The target is a MerR family transcriptional regulator from Aurantimonas, possibly just one domain of it.

Target sequence: MNLAIGDLSRRTGVKIPTIRYYEEIGLLPAPPRSAGNRRLYGEAHLRRLGFVRHARELGFDIEAIRELLDLAGHPTRPCAKADEIATAHLADIDRKRSEEHTS

Starting nanobody, numbered sequentially along the chain rather than by an antibody scheme: QVQLVESGGGLVQAGGSLRLSCAASGATEGILIKTWFRQAPGKEREFVAAVAVKRGATTYLPSVKGRFTISRDNAKNTVYLQMSSLKPEDTAVYYCGGDDLSAGQRGDFIGYWGQGTQVTVSS

Predicted structure:
Amino acid sequence: MNLAIGDLSRRTGVKIPTIRYYEEIGLLPAPPRSAGNRRLYGEAHLRRLGFVRHARELGFDIEAIRELLDLAGHPTRPCAKADEIATAHLADIDRKRSEEHTS
Amino acid sequence: QVQLVESGGGLVQAGGSLRLSCAASGATEGILIKTWFRQAPGKEREFVAAVAVKRGATTYLPSVKGRFTISRDNAKNTVYLQMSSLKPEDTAVYYCGGDDLSAGQRGDFIGYWGQGTQVTVSS
Repeated sequence: MNLAIGDLSRRTGVKIPTIRYYEEIGLLPAPPRSAGNRRLYGEAHLRRLGFVRHARELGFDIEAIRELLDLAGHPTRPCAKADEIATAHLADIDRKRSEEHTS
Repeated sequence: QVQLVESGGGLVQAGGSLRLSCAASGATEGILIKTWFRQAPGKEREFVAAVAVKRGATTYLPSVKGRFTISRDNAKNTVYLQMSSLKPEDTAVYYCGGDDLSAGQRGDFIGYWGQGTQVTVSS
């Protein structure tokens, strides 16, 4: 089964910007692409995203979830300051989009 | 197949302590998070505490933080819930759960449950 990002979002309850963020930081593996260069998400993406959401709801932070999923460690560690800035910006974006997305 | 068996429940006076155990057996390698839940009569099941099995990260229900401590002994395949400063509102059946990513349990990520152990806190 191949899902567009909107369908993945609806089925998991995870907002699209958050899905893209999880891809960027490696929590969600990059999906294969269609001939038209659209992301195609499968059953494995659905399961992993649901797990990530569940672990976040339990209160685990991103680094704990990365370790839970036995992802490749951190072969190139970004600067901790840069990580903190990026995380803060994404939290702000999520808050604003949540307010705009409610209707 | 995975079995989870809770023990250590009982009757205790308010202010007292109990230590619950959850022994796991079987093919447990796929369990990433072990979780304690509780359910009082007539109430919904409530998350209490969780531990990431590999590295030991923990999370707690705010109302038990500072009073309860979840820990693990990977050699014995066992998690513990040390409960102290117990209150009558902590009275419940306590359940141990383990996640199962591979079982296809979307929306319900606890794939394995124990039978529960009763904790009763008298005033």

Every structure and binding outcome here is a computer prediction, and none has been measured.

## Position 101

Does swapping the binder's leucine 101 to phenylalanine help or harm predicted binding? Neither, really, so the starting design remains the running best.

Leu101, in the CDR3 loop, rests against the target's Phe51. The larger ring also reaches the target's Arg47 and His54, but the binder shifts and its Lys54 loses a salt bridge to the target's Asp70. The gains and losses may simply cancel.

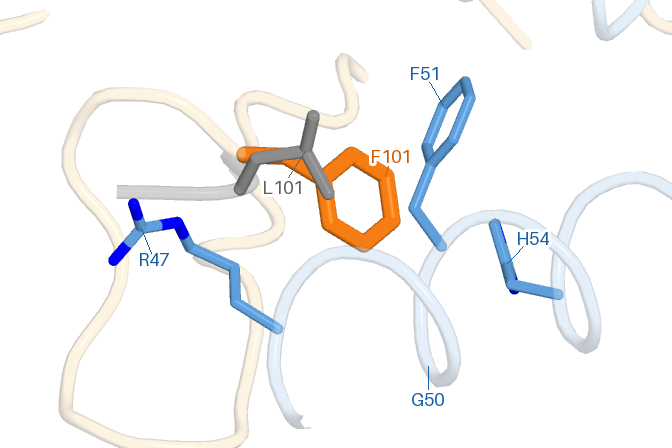
Leucine 101 to phenylalanine near the target's Arg47, Phe51 and His54, with the old binder laid onto the new pose, old side chain gray, new one orange and target residues blue. Each close-up shows one of several predicted models, with close polar atoms joined by dashes; the text goes by what most predictions agree on, which may be fewer bonds.

## Position 109

How does phenylalanine 109 to proline rate? It helps greatly in the prediction, and this mutant becomes the running best.

Phe109, in CDR3, lies against the target's Gly50, Phe51 and His54, whereas proline makes no steady contact. The binder resettles, with its Asp99 hydrogen-bonding to the target's His54 and its Ala103 packing against that histidine too. Removing the bulky ring, or restricting the backbone, probably lets the loop fit better.

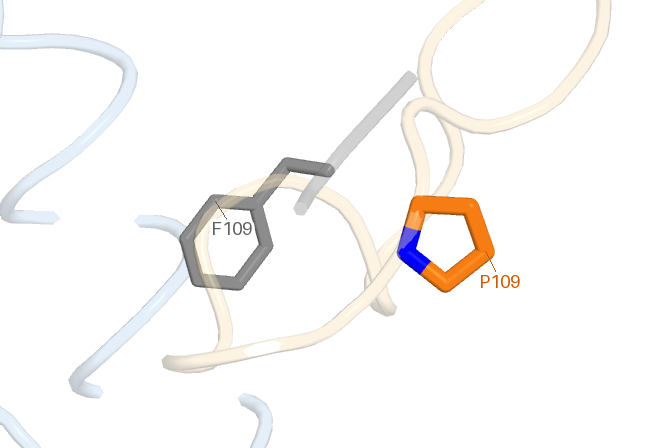
Phenylalanine 109 to proline, with the old binder laid onto the new pose and no target residue close enough to draw.

## Position 57

Could alanine 57 to serine cost the binder some grip? Yes, the predicted grip loosens sharply.

Both side chains at this CDR2 position touch the target's Phe60. The pose shifts, though, and the binder's Pro109 replaces Ala103 against the target's His54. A hydroxyl may be awkward beside a greasy ring in this arrangement, but the contacts hardly explain so large a drop.

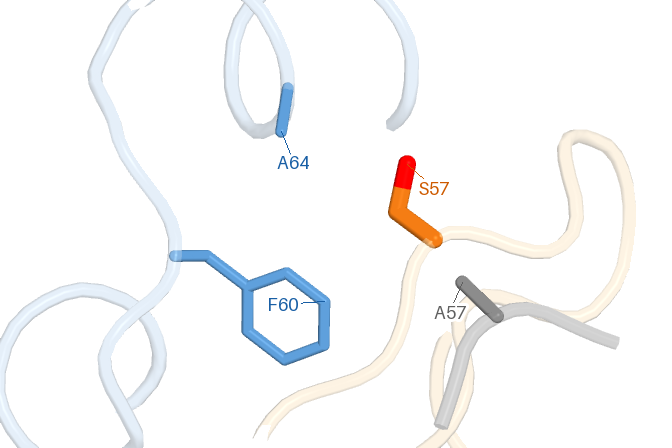
Alanine 57 to serine beside the target's Phe60 and Ala64.

## Position 100

What does aspartate 100 to threonine do to the modelled complex? It weakens it.

Either residue only grazes the target's Phe51 from CDR3. Further along the loop, Pro109 again takes over from Ala103 at the target's His54. Trading a charge for a branched side chain may alter the loop's shape, since the direct contact is little changed.

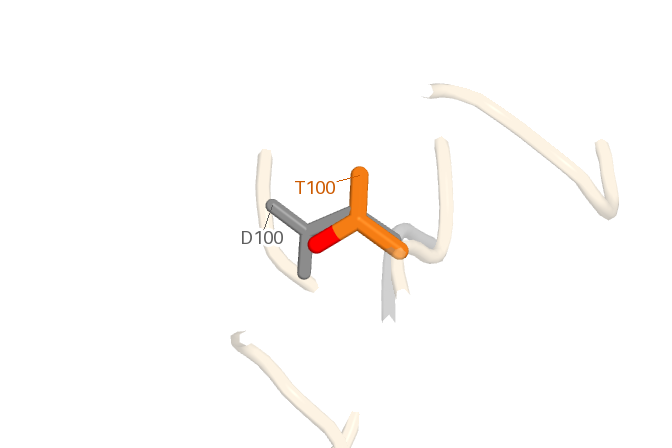
Aspartate 100 to threonine, with no target residue close enough to draw.

## Positions 32 and 102

With leucine 32 to tryptophan and serine 102 to alanine, is predicted binding stronger or weaker? Much weaker.

In the running best, CDR1's Leu32 sits against the target's Phe51, while CDR3's Ser102 brushes the target's Arg47. The mutant finds no reliable placement. Tryptophan may be too big for leucine's space, though the lost hydroxyl could matter too.

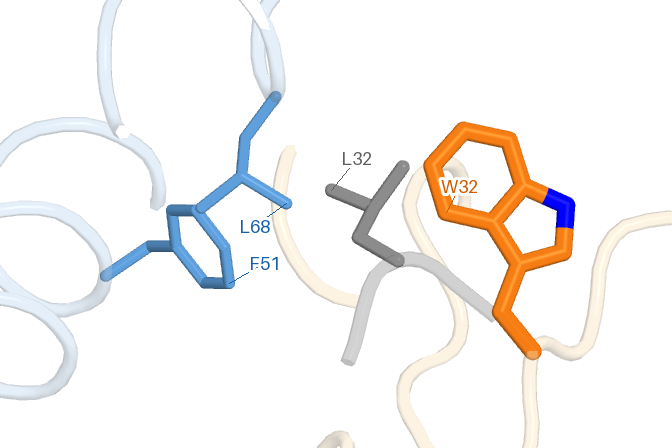
Leucine 32 to tryptophan near the target's Phe51 and Leu68, with the mutant laid onto the earlier pose.

## Positions 59 and 105

Do threonine 59 to tyrosine and glutamine 105 to glutamate help or harm? They harm predicted binding badly.

Thr59, in CDR2, hydrogen-bonds to the backbone of the target's Leu58 and nestles against that residue, Gly59 and Phe60. Gln105, in CDR3, leans on the target's Arg47. The mutant's position is uncertain. A long tyrosine would struggle to reproduce threonine's close fit, but the new negative charge may share the blame.

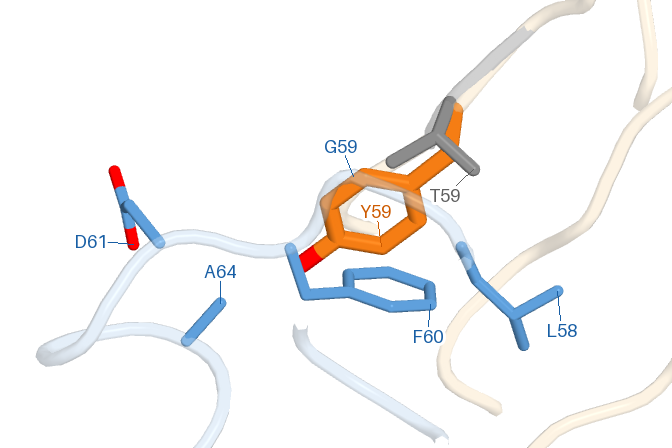
Threonine 59 to tyrosine by the target's Leu58, Gly59 and Phe60, with the mutant laid onto the earlier pose.

## Positions 52 and 58

How do alanine 52 to isoleucine and threonine 58 to tyrosine rate? They hurt predicted binding a great deal.

Both lie in CDR2. Ala52 touches the target's Leu68, and isoleucine adds the target's Phe60 and Ala64. The binder's residue 58 skims the target's Phe60 either way. The pose moves, and the binder's Ala103 leaves the target's His54. Extra hydrophobic contact is evidently no guarantee, and either swap could be responsible.

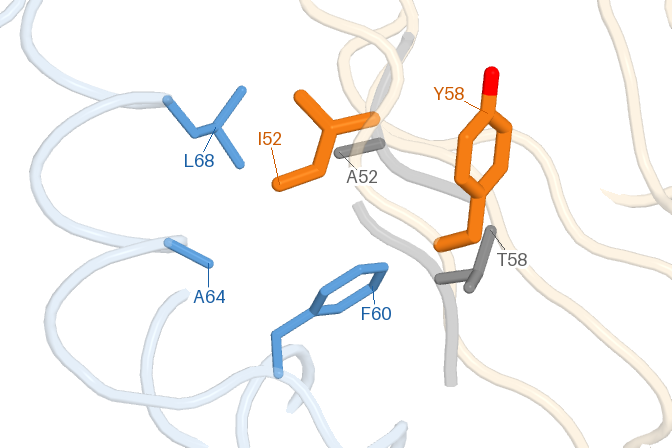
Alanine 52 to isoleucine and threonine 58 to tyrosine, with the target's Phe60, Ala64 and Leu68.

## Positions 50 and 55

Could alanine 50 to isoleucine and arginine 55 to leucine loosen the binder's hold? Yes, severely, according to the prediction.

These CDR2 residues meet the target at Phe60 and Glu67, respectively. With both changed, no dependable pose emerges. Isoleucine may crowd the ring that alanine fits against, or the loop may miss arginine's charge beside the glutamate.

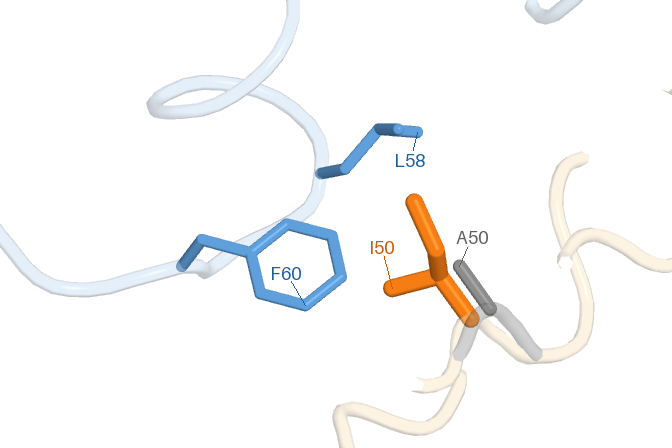
Alanine 50 to isoleucine near the target's Leu58 and Phe60, with the mutant laid onto the earlier pose.

## Positions 100 and 106

What do aspartate 100 to asparagine and arginine 106 to alanine do to the complex? They are predicted to weaken it.

Asparagine grazes the target's Phe51 just as aspartate does. Arg106, also in CDR3, brushes the target's Arg10 through Gly13 and Arg53, while alanine has no lasting contact. Both mutants that neutralize position 100 have now fared worse, hinting that its charge matters, although the second swap clouds this case.

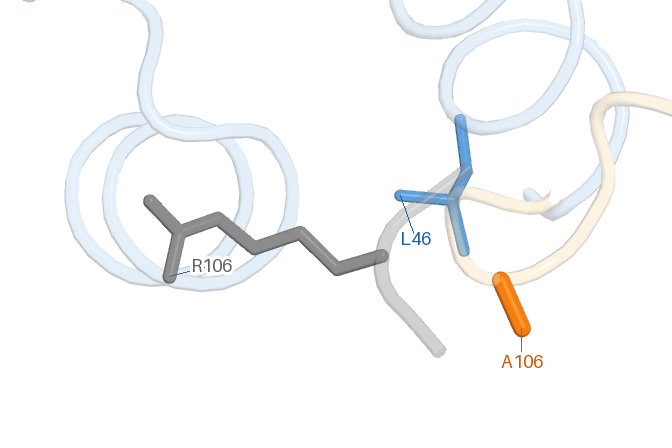
Arginine 106 to alanine near the target's Leu46, with the old binder laid onto the new pose.

## Positions 50 and 102

Is computed binding stronger or weaker with alanine 50 to arginine and serine 102 to histidine? Far weaker.

Arginine puts a long, charged chain where alanine meets the target's Phe60, and histidine adds bulk near the target's Arg47. No convincing pose results. This second setback with a larger residue 50 suggests tight space there, though neither mutant isolates that position.

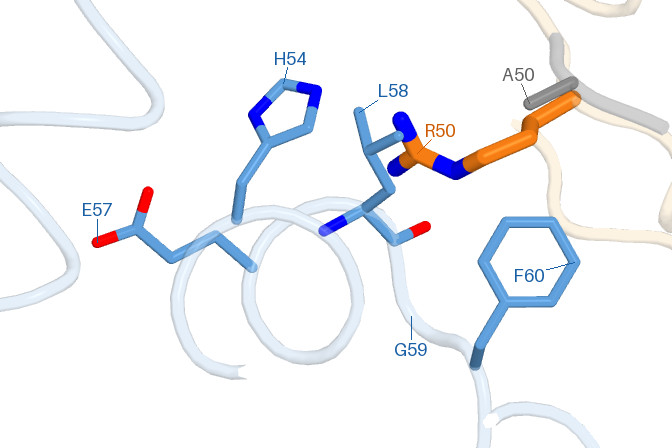
Alanine 50 to arginine near the target's Glu57, Leu58 and Phe60, with the mutant laid onto the earlier pose.

## Positions 58 and 101

Do threonine 58 to serine and leucine 101 to alanine help or harm? They do heavy harm to predicted binding.

The binder's Thr58 only skims the target's Phe60, but its Leu101 packs against the target's Phe51. With both trimmed, the binder cannot be placed with confidence. Since phenylalanine is tolerated at 101, that position plausibly needs a sizeable hydrophobic side chain, though serine could contribute to the loss.

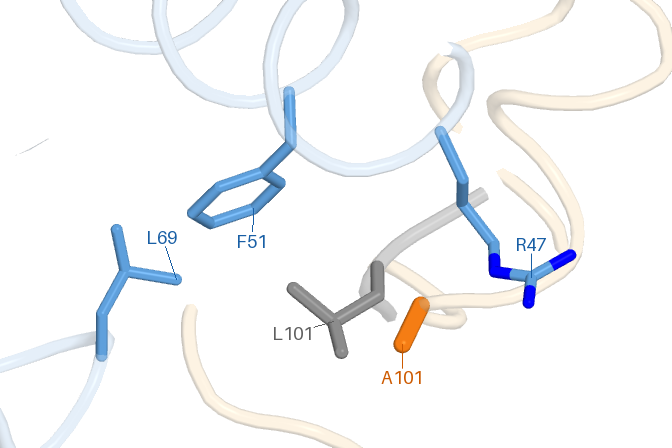
Leucine 101 to alanine near the target's Arg47, Phe51 and Leu69, with the mutant laid onto the earlier pose.

## Position 55

How does arginine 55 to leucine rate by itself? It is about neutral in the prediction, and the running best stands.

Leucine keeps arginine's contact with the target's Glu67 and adds the target's Ala64 and Leu71, while the binder's Ala103 slips off the target's His54. The positive charge seems dispensable, which makes isoleucine 50 the likelier culprit in the earlier pairing.

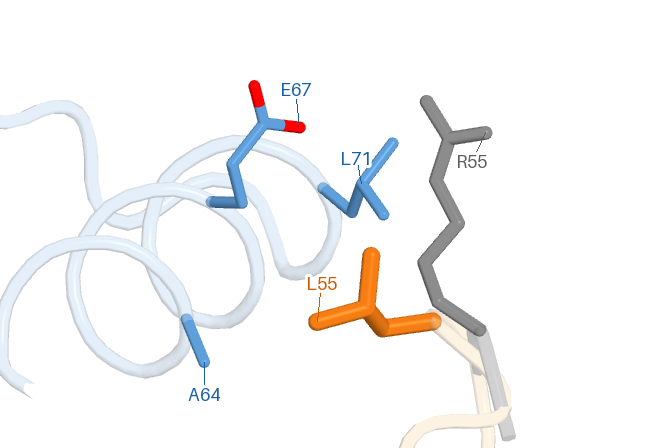
Arginine 55 to leucine beside the target's Ala64, Glu67 and Leu71.

## Position 105

Could glutamine 105 to alanine cost some grip? Yes, the modelled grip loosens.

Glutamine lies against the target's Arg47, and alanine loses that contact. The pose shifts, so the binder's Pro109 and Ile110 meet the target's His54, while Asp99's hydrogen bond and Ala103's contact with it disappear. Glutamine may be helping to hold CDR3 in place.

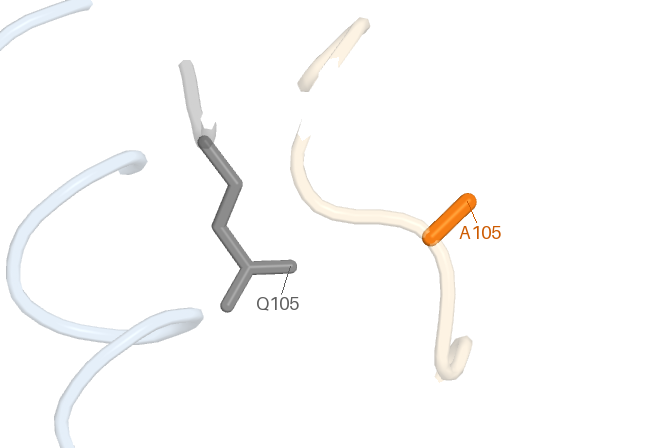
Glutamine 105 to alanine, with the old binder laid onto the new pose and no target residue close enough to draw.

## Positions 32 and 104

What do leucine 32 to isoleucine and glycine 104 to asparagine do to predicted binding? They weaken it.

Isoleucine preserves leucine's contact with the target's Phe51. Asparagine loses glycine's light touch on the target's Gly50 and His54, and neighbouring Ala103 leaves that histidine as the binder shifts. CDR3 may need glycine's flexibility, although isoleucine's different branching cannot be ruled out.

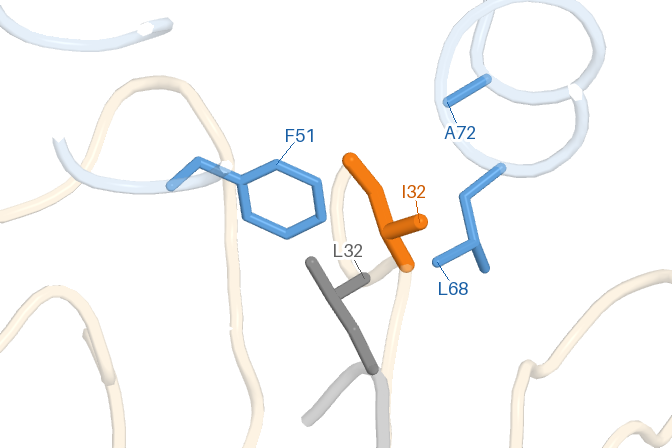
Leucine 32 to isoleucine by the target's Phe51, Leu68 and Ala72.

## Positions 34, 102 and 103

Is the complex stronger or weaker with lysine 34 to methionine, serine 102 to glutamate and alanine 103 to glycine? The prediction is weaker.

Residue 34, in CDR1, has no steady contact either way. Glutamate turns serine's glancing contact with the target's Arg47 into a salt bridge, but glycine gives up alanine's packing on the target's His54, and the pose moves. The new charge pair apparently cannot rescue the combination.

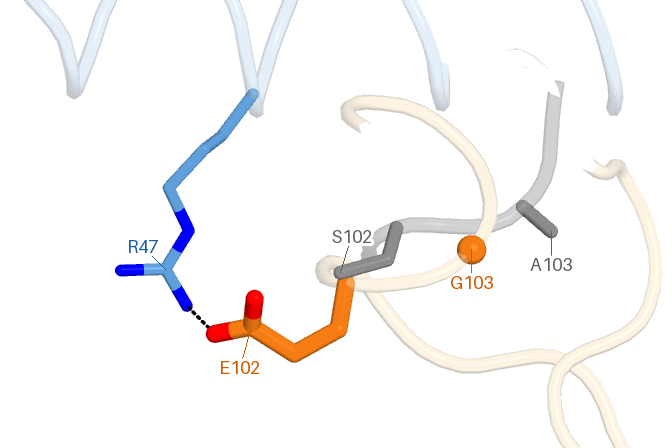
Alanine 103 to glycine and serine 102 to glutamate, with the target's Arg47 and the old binder laid onto the new pose.

## Positions 32, 100 and 106

Do leucine 32 to serine, aspartate 100 to proline and arginine 106 to serine help or harm? Together they greatly harm computed binding.

No trustworthy pose is found. Serine 32 removes a hydrophobic partner for the target's Phe51, proline constrains CDR3 near that same ring, and serine 106 shortens a side chain that brushed the target's Arg10 through Gly13. Their effects cannot be separated.

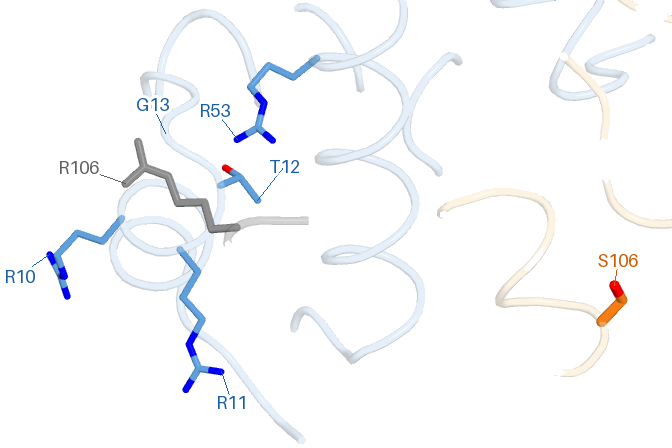
Arginine 106 to serine near the target's Arg10 through Gly13 and Arg53, with the mutant laid onto the earlier pose.

## Positions 52, 55 and 107

How do alanine 52 to leucine, arginine 55 to leucine and glycine 107 to proline rate? They help predicted binding, and all three join Pro109 in the running best.

Leu52 extends alanine's contact with the target's Leu68 to Phe60 and Ala64. Leu55 reaches beyond the target's Glu67 to Ala64, Leu68 and Leu71. Together they plausibly cover this largely hydrophobic patch better. Residue 107 has no steady contact before or after, but proline may stiffen CDR3.

Leu55 alone was neutral, so the gain seems to need at least one companion. Isoleucine 52 reached the same target residues in a much poorer mutant, so side-chain shape or the accompanying swaps presumably matter.

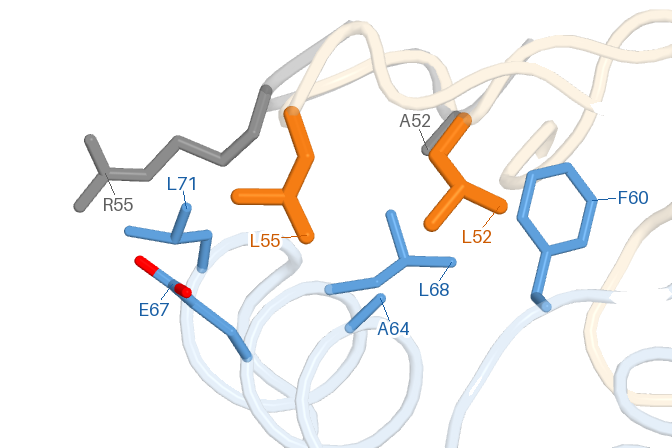
Arginine 55 to leucine and alanine 52 to leucine against the target's Phe60, Ala64, Glu67, Leu68 and Leu71.

## Positions 57 and 106

Could alanine 57 to serine and arginine 106 to serine cost the binder some grip? No, the predicted grip tightens, and both carry into the running best.

Arg106 has no steady contact by now, whereas serine hydrogen-bonds to the target's Glu43 and packs against its Leu46 and Arg47. The binder's Pro107 settles onto the target's Thr12 and Leu46. Ser57 only grazes the target's Phe60, where alanine sat more closely.

The new contacts point toward Ser106, without isolating it. Both swaps appeared in much poorer mutants earlier, so their value seems to depend on the surrounding sequence.

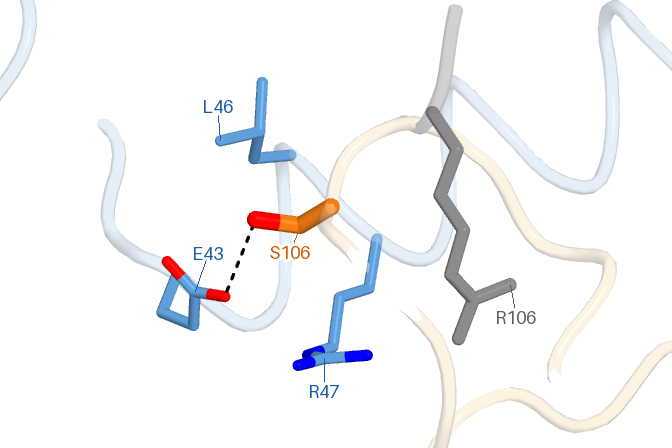
Arginine 106 to serine by the target's Glu43, Leu46 and Arg47, with the old binder laid onto the new pose.

## What the target wants

That last mutant is the overall best, with a confidently modelled interface and far better predicted binding than the start. It carries Leu52, Leu55, Ser57, Ser106, Pro107 and Pro109.

Final sequence: QVQLVESGGGLVQAGGSLRLSCAASGATEGILIKTWFRQAPGKEREFVAAVLVKLGSTTYLPSVKGRFTISRDNAKNTVYLQMSSLKPEDTAVYYCGGDDLSAGQSPDPIGYWGQGTQVTVSS

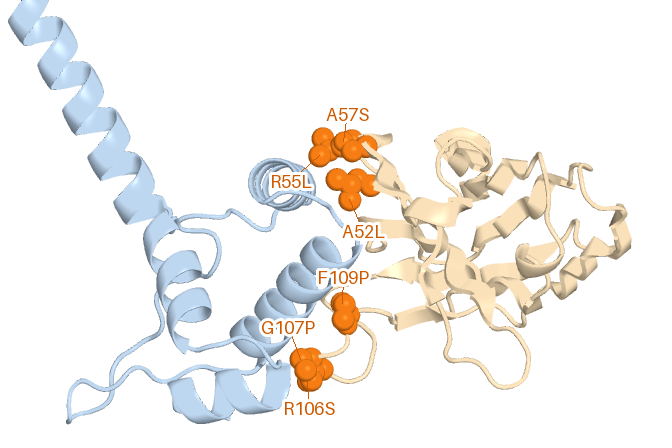
The whole final complex, with the target pale blue, the binder pale orange and side chains that differ from the start as orange spheres.

The predictions favor hydrophobic cover for the target's Phe51, Leu58, Phe60, Leu68 and Leu71. The binder supplies it through Leu32, Ile33, framework Phe47, Leu52, Leu55 and Leu101. Beside the target's Phe60, they favor a small residue at binder position 50 and threonine at 59, with its hydrogen bond to the target's backbone.

In CDR3, they favor a close-fitting loop with well-placed polar groups. Asp99 hydrogen-bonds to the target's His54, Ser106 to its Glu43, and the backbone of residues 101, 103 and 104 to its Arg47. Prolines suit 107 and 109, with Pro109 finally resting on the target's Gly50, Phe51 and His54.

They disfavor replacing the binder's Asp100 or trimming Gln105. On the less certain evidence of combined swaps, they also disfavor bulk at 50 or 59, a tiny residue at 101, and replacing Leu32, Ala103 or Gly104.